Client: What is the target, and where is the site?

Consultant: It is the small subunit of bacterial acetolactate synthase, an enzyme of branched-chain amino acid synthesis. The site is mainly helical, with hydrophobic side chains among charged ones.

Client: Here is the target: MSSNKNQRTITSLVQDRPGVLSRISGLFRRRGFNIASLAVGSSEEPGLSRMTFVVEGSATSLKSVAEQLDKLIEVVEAKDITDKNIVWRELALIKVSSNEKTRSEILDLAKIFRVNIIDIGVSSLTMEITGGKEKIDSLIELLRKFDIKEVIRTGRVATLRGTLIEGRPDGEYKSHSGANIQNDSEEIYESGSV

And the starting nanobody: QVQLQESGGGLVQAGGSLRLSCAASGQTFSLNTMGWFRQAPGKEREFVALIVLDDGKRYYADSVQGRFTISRDNAETTVYLQMNSLKPEDTAVYYCAALSSLDDSDSGDFNYWGQGTQVTVSS

The two are predicted to dock like this:
Amino acid sequence: MSSNKNQRTITSLVQDRPGVLSRISGLFRRRGFNIASLAVGSSEEPGLSRMTFVVEGSATSLKSVAEQLDKLIEVVEAKDITDKNIVWRELALIKVSSNEKTRSEILDLAKIFRVNIIDIGVSSLTMEITGGKEKIDSLIELLRKFDIKEVIRTGRVATLRGTLIEGRPDGEYKSHSGANIQNDSEEIYESGSV
Amino acid sequence: QVQLQESGGGLVQAGGSLRLSCAASGQTFSLNTMGWFRQAPGKEREFVALIVLDDGKRYYADSVQGRFTISRDNAETTVYLQMNSLKPEDTAVYYCAALSSLDDSDSGDFNYWGQGTQVTVSS
Repeated sequence: MSSNKNQRTITSLVQDRPGVLSRISGLFRRRGFNIASLAVGSSEEPGLSRMTFVVEGSATSLKSVAEQLDKLIEVVEAKDITDKNIVWRELALIKVSSNEKTRSEILDLAKIFRVNIIDIGVSSLTMEITGGKEKIDSLIELLRKFDIKEVIRTGRVATLRGTLIEGRPDGEYKSHSGANIQNDSEEIYESGSV
Repeated sequence: QVQLQESGGGLVQAGGSLRLSCAASGQTFSLNTMGWFRQAPGKEREFVALIVLDDGKRYYADSVQGRFTISRDNAETTVYLQMNSLKPEDTAVYYCAALSSLDDSDSGDFNYWGQGTQVTVSS
């Protein structure tokens, strides 16, 4: 059991306006929530954006976060997906010092963690890594001895696993995720498809 | 599809040693790298060591370098963590984890985790 804080992963669909984030952050401040991470981008609907929040707080204060968000006029929908069958990733860009002595080991780590080298400077390498927290954190830990110049992280981006969209019973299954797979095991559509 | 089971944890005095084992079962051909993480009470899970199954290269967190050794059984998918010169700071639940290969999973992440085994180092 965690002795510090509980975390919840909240997804929301919101109107694509600057004032929306201000209203959401104001709500979180008034309720005493801490935002551990926030990822925002355009959604599949014109004029709407999707947000993935990871919020921290007491278990009691977090129970109604999605409901409180959902009451804001600019929030079309908000769902707490923490305990659902989800897939999620984070992207990080890591710039690390490199030289003739260290380059080989850095490249070995890049190979192990399936990192893309996206920029090569005179005395540095910039790596792109996508994955879960332990993968990214492990790479950062192993790179620390080479003098990390910069780490830029997006925070969690998450969605429900499978073809279900909340409230829509679509039946098509694609790939499994690295998260929980409780919902994925039933009636995969692979049989007799046209 | 792959299950990991740790064993070998226990109580030991500072300066002592323990050897942890992690047995993998199921469709283990997909595994590329196996390793150990640990989580002390109230702290985040942290990296300890990993071994690349193809070429045997080993990597360690700075805090355990020189004291811990990760190894594997060539005949089976079993990985060991030999922990020497144990300190009270090494007290944690130790988790085995595996990073799947390209031909098994598109995630490329630590997809498989054991249940954990407790290591307690008394002063």

Consultant: Numbering runs sequentially along each chain, not by an antibody scheme. All structures and binding effects here are computed, not measured.

Client: What does Gly108Glu do in the binder's CDR3?

Consultant: It is predicted to bind worse. The glycine backbone hydrogen-bonds to target Lys135, whereas the variant has no reliable pose. The loop may need glycine's flexibility or small size.

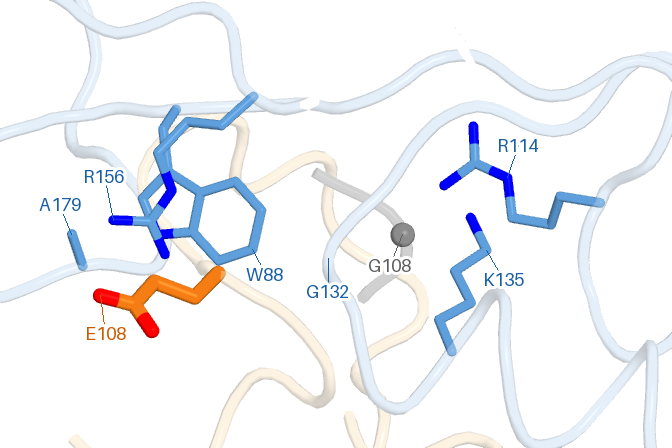
Gly108Glu overlaid on the earlier pose near target Arg114 and Lys135, with the old side chain gray, the new orange and target residues blue. Each close-up shows one of several predicted models, with close polar atoms joined by dashes; the discussion ignores those that don't recur across predictions.

Client: And Phe110Leu, in the same loop?

Consultant: The calculation strongly disfavors it. Phenylalanine packs against target Glu134 and Lys135; with leucine, the binder cannot be placed confidently. A broad ring probably covers those side chains better.

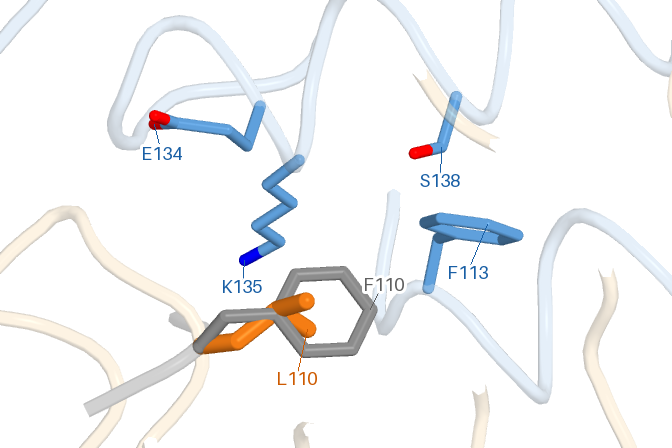
Phe110Leu with target Phe113, Glu134, Lys135 and Ser138.

Client: What about Gly108Leu?

Consultant: It is predicted to bind far worse. No trustworthy pose emerges, leaving the backbone bond to target Lys135 in doubt. Since leucine is neutral, charge alone seems not to explain this position's sensitivity.

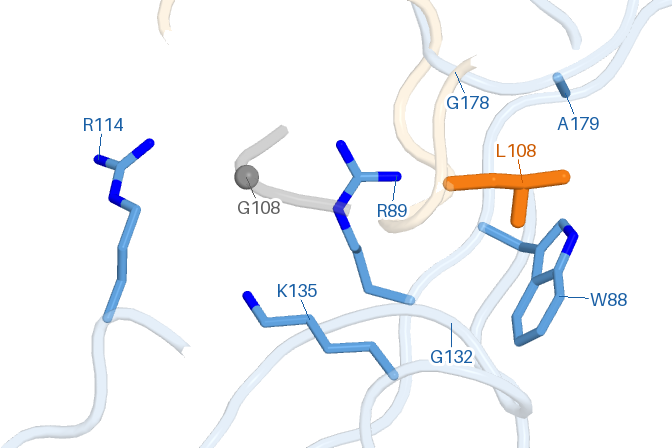
Gly108Leu overlaid on the earlier pose near target Arg114, Gly132 and Lys135.

Client: How does Asp109Glu fare, next door?

Consultant: It is predicted to boost binding and becomes the working design. Both acids rest against target Gly131 and Lys135 and hydrogen-bond to the Gly132 backbone. Elsewhere, binder Ser107 gains a backbone bond to target Lys135, and binder Phe110 meets target Phe113. The longer side chain may let the loop settle better.

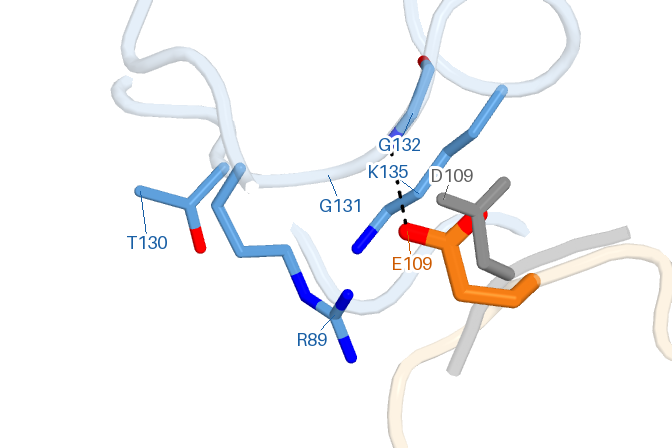
Asp109Glu with target Arg89, Gly131, Gly132 and Lys135.

Client: What about Tyr59Asn/Glu109Met, spanning CDR2 and CDR3?

Consultant: The pair is predicted to bind much worse, with no dependable pose. It removes a ring lying on target Leu109, Ile112 and Leu142, and the acid bonded to target Gly132. Either loss could be responsible.

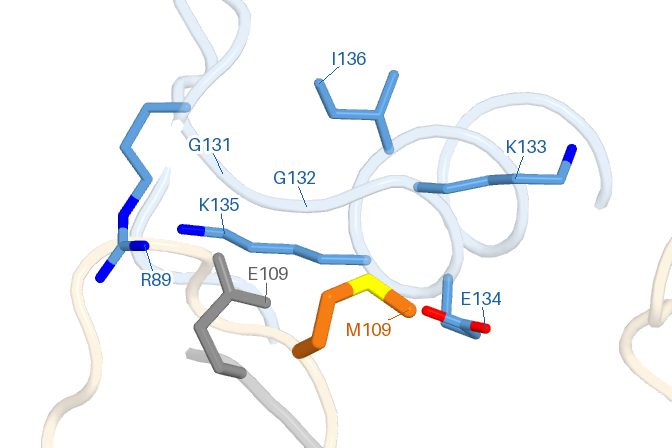
Glu109Met from this pair, overlaid on the earlier pose near target Arg89, Gly132 and Lys135.

Client: And Gly108Asp?

Consultant: It is heavily disfavored by the calculation. The working design's glycine just grazes target Ile112, Phe113, Arg114 and Lys135. Aspartate leaves the pose uncertain despite those positive neighbors, suggesting that even a short side chain disturbs the loop.

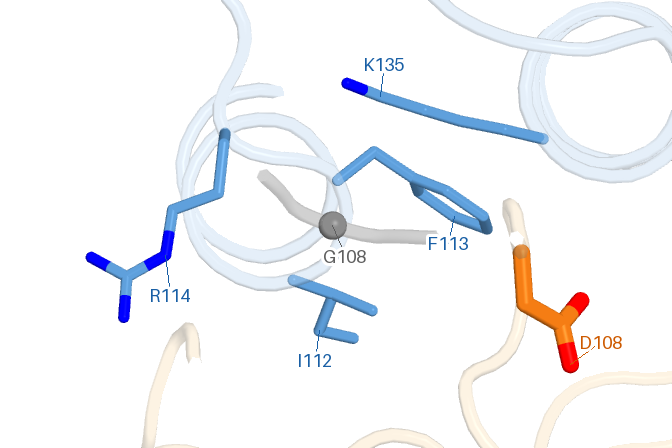
Gly108Asp overlaid on the earlier pose near target Ile112, Phe113, Arg114 and Lys135.

Client: What does Ser107Glu do in CDR3?

Consultant: Predicted binding is about the same, so serine stays. Glutamate keeps the backbone bond to target Lys135 and adds packing and a salt bridge with target Arg114, while binder Asp106 pairs with target Arg89. Such charge pairs may barely repay the cost of shedding water.

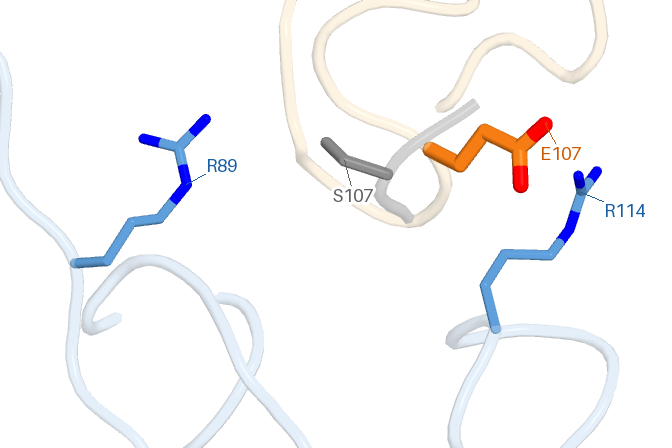
Ser107Glu with target Arg89 and Arg114.

Client: And Asn32Tyr, in CDR1?

Consultant: It is favored by the calculation and joins Glu109 in the working design. Asparagine makes no lasting target contact. Tyrosine hydrogen-bonds to the backbone of target Ile112 and leans on Arg114, plausibly thanks to its greater reach. Binder Arg45 also gains a backbone bond to target Lys133, and binder Asp106 packs against target Arg114.

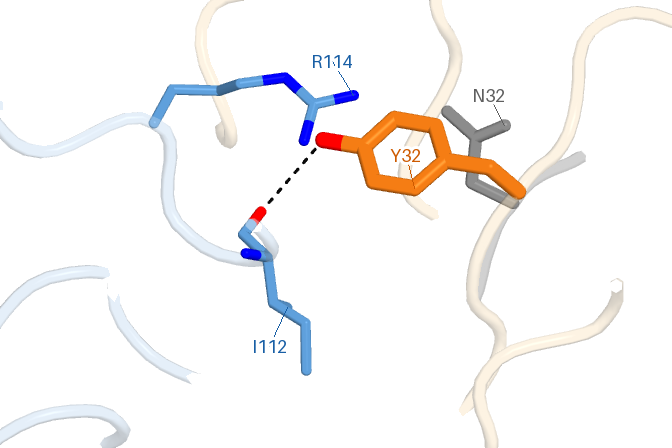
Asn32Tyr with target Ile112 and Arg114.

Client: How about Ser107Pro?

Consultant: The calculation is essentially indifferent, and serine again stays. Proline retains the backbone bond to target Lys135 and touches Arg114. Binder Asp106 trades target Arg114 for Arg89, and binder Arg45 loses its bond. Position 107 seems to contribute mainly through its backbone.

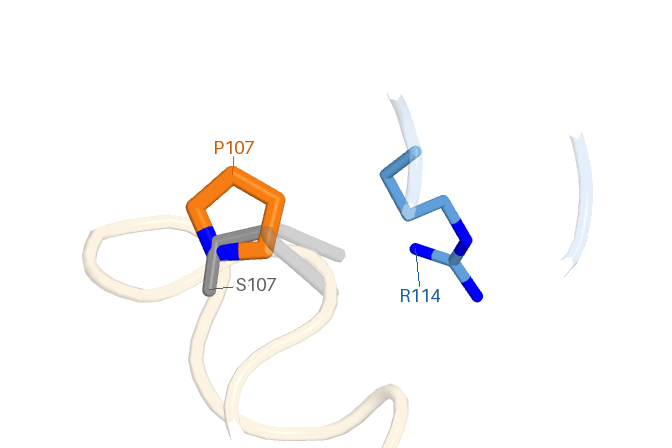
Ser107Pro with target Arg114.

Client: What happens with Leu99Phe, at the start of CDR3?

Consultant: It is predicted to diminish binding sharply. Leucine only brushes target Ile112 in the working design, and phenylalanine gives no convincing pose. A rigid ring may not fit the space.

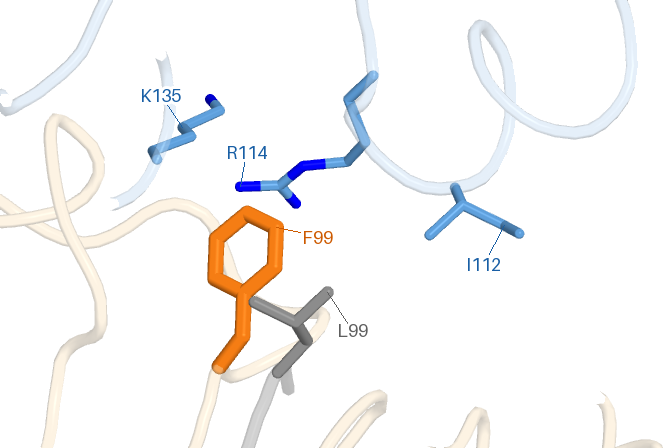
Leu99Phe with target Ile112, Arg114 and Lys135.

Client: And Tyr59Trp/Gly108Leu?

Consultant: This variant is predicted to bind far worse. Its placement is unreliable, so whether tryptophan could cover target Leu109, Ile112 and Leu142 as tyrosine does is unknown. Gly108Leu was already strongly disfavored alone and could account for the result.

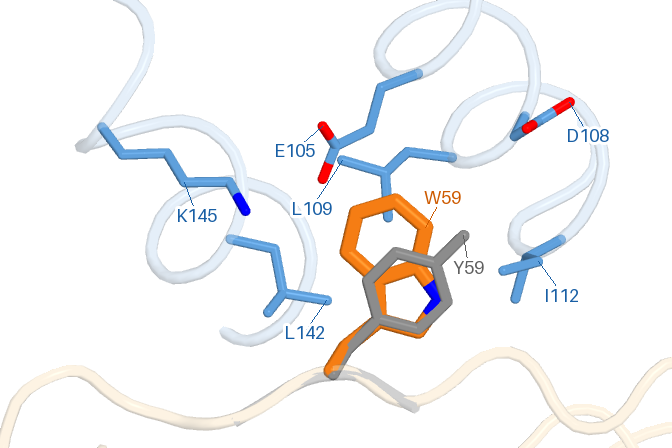
Tyr59Trp from this pair, overlaid on the earlier pose near target Leu109, Ile112 and Leu142.

Client: What about reverting with Glu109Asp?

Consultant: The calculation disfavors it by a wide margin. By now, glutamate also forms a salt bridge with target Arg89. Aspartate keeps target Gly132 and Lys135 but loses Arg89 and Gly131. The pose shifts, and binder Asp106 lets go of target Arg114. Glutamate's extra reach appears to matter.

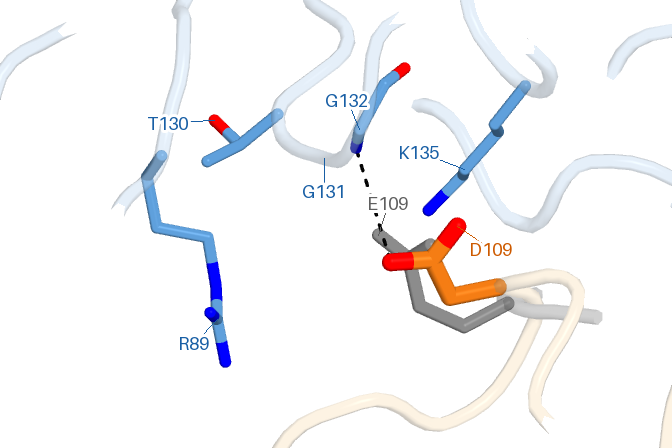
Glu109Asp with target Arg89, Gly131, Gly132 and Lys135.

Client: How does Leu50Phe do, in CDR2?

Consultant: It is predicted to bind much worse. Leucine lightly touches target Ile112, Phe113 and Leu142, and phenylalanine packs against them all, while binder Arg45 loses its bond to target Lys133. These contacts hardly explain so large a drop; crowding is one possibility.

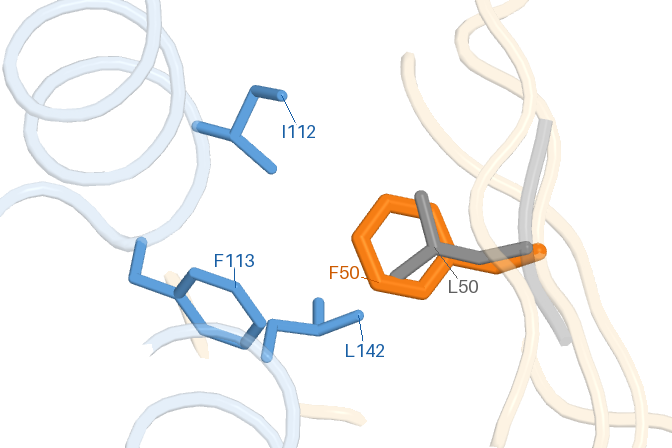
Leu50Phe with target Ile112, Phe113 and Leu142.

Client: And Tyr32Asp/Tyr59Val?

Consultant: Together they are predicted to diminish binding greatly, leaving the pose unresolved. Both rings bordering target Ile112 disappear, one bonded to its backbone and one packed against it. Shorter side chains probably cannot span those gaps, though the two effects are inseparable here.

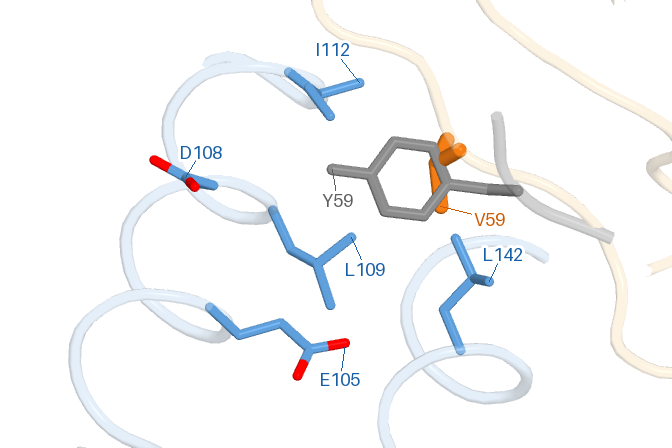
Tyr59Val from this pair, with target Leu109, Ile112 and Leu142.

Client: What about Leu99Met/Phe110Trp?

Consultant: This variant is predicted to bind better and becomes the working design. Flexible methionine packs on target Ile112 and Phe113, where leucine merely skimmed Ile112. Tryptophan keeps target Glu134, gives up Phe113 and Lys135, and hydrogen-bonds to Ser138, which phenylalanine cannot do. Binder Phe37 and Leu50 gain packing on target Ser138 and Phe113 respectively, although binder Arg45 loses its backbone bond. Neither replacement can be credited alone.

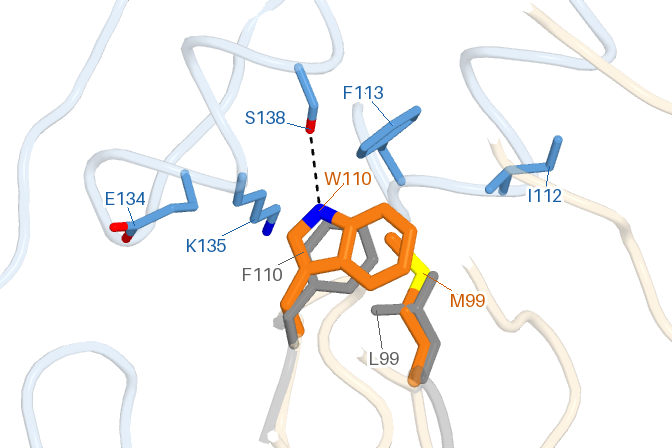
Leu99Met/Phe110Trp with target Ile112, Phe113, Glu134 and Ser138.

Client: And Asp106Pro, in CDR3?

Consultant: It is strongly disfavored by the calculation, so aspartate stays. The salt bridge to target Arg114 is forfeited, and no credible pose is found. Lost charge or proline's constrained backbone could be the cause.

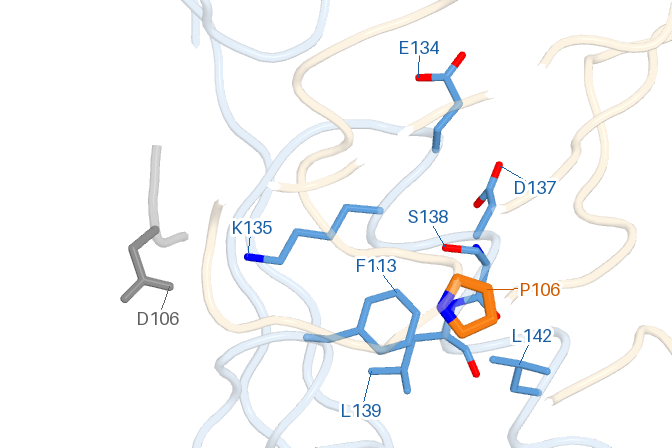
Asp106Pro overlaid on the earlier pose near target Phe113, Glu134 and Lys135.

Client: Which design comes out best overall?

Consultant: The one carrying Asn32Tyr/Leu99Met/Asp109Glu/Phe110Trp. It is predicted to bind far better than the start, with a confidently modelled interface.

Its sequence is: QVQLQESGGGLVQAGGSLRLSCAASGQTFSLYTMGWFRQAPGKEREFVALIVLDDGKRYYADSVQGRFTISRDNAETTVYLQMNSLKPEDTAVYYCAAMSSLDDSDSGEWNYWGQGTQVTVSS

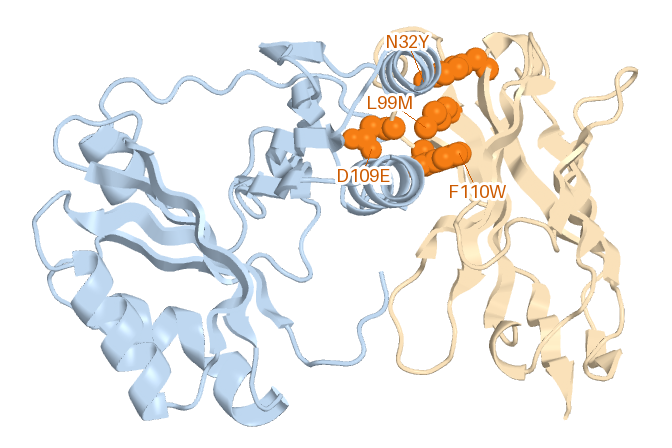
The final complex, with the target pale blue, the binder pale orange and side chains differing from the start as orange spheres.

Client: So what does this target want from a binder?

Consultant: The predictions favor closely fitted cover for its hydrophobic patch of Leu109, Ile112, Phe113 and Leu142. The binder supplies this with Phe47, Leu50, Val52, Tyr59 and Met99, while its Tyr32 reaches the backbone of target Ile112. Binder position 110 suits a large aromatic against target Glu134, with tryptophan also bonding to Ser138.

Around that patch, the predictions favor glutamate at binder 109 by target Gly132 and Lys135, glycine at 108, and aspartate at 106 facing target Arg114. Binder Glu44 and Lys57 pair with target Lys133 and Asp108, though neither was varied. Binder 107 tolerates change without predicted gain.

The predictions argue against side chains at binder 108, phenylalanine at 50 or 99, proline at 106, aspartate at 109 and leucine at 110. Replacing binder Tyr59 also looks risky, although it was only changed in pairs.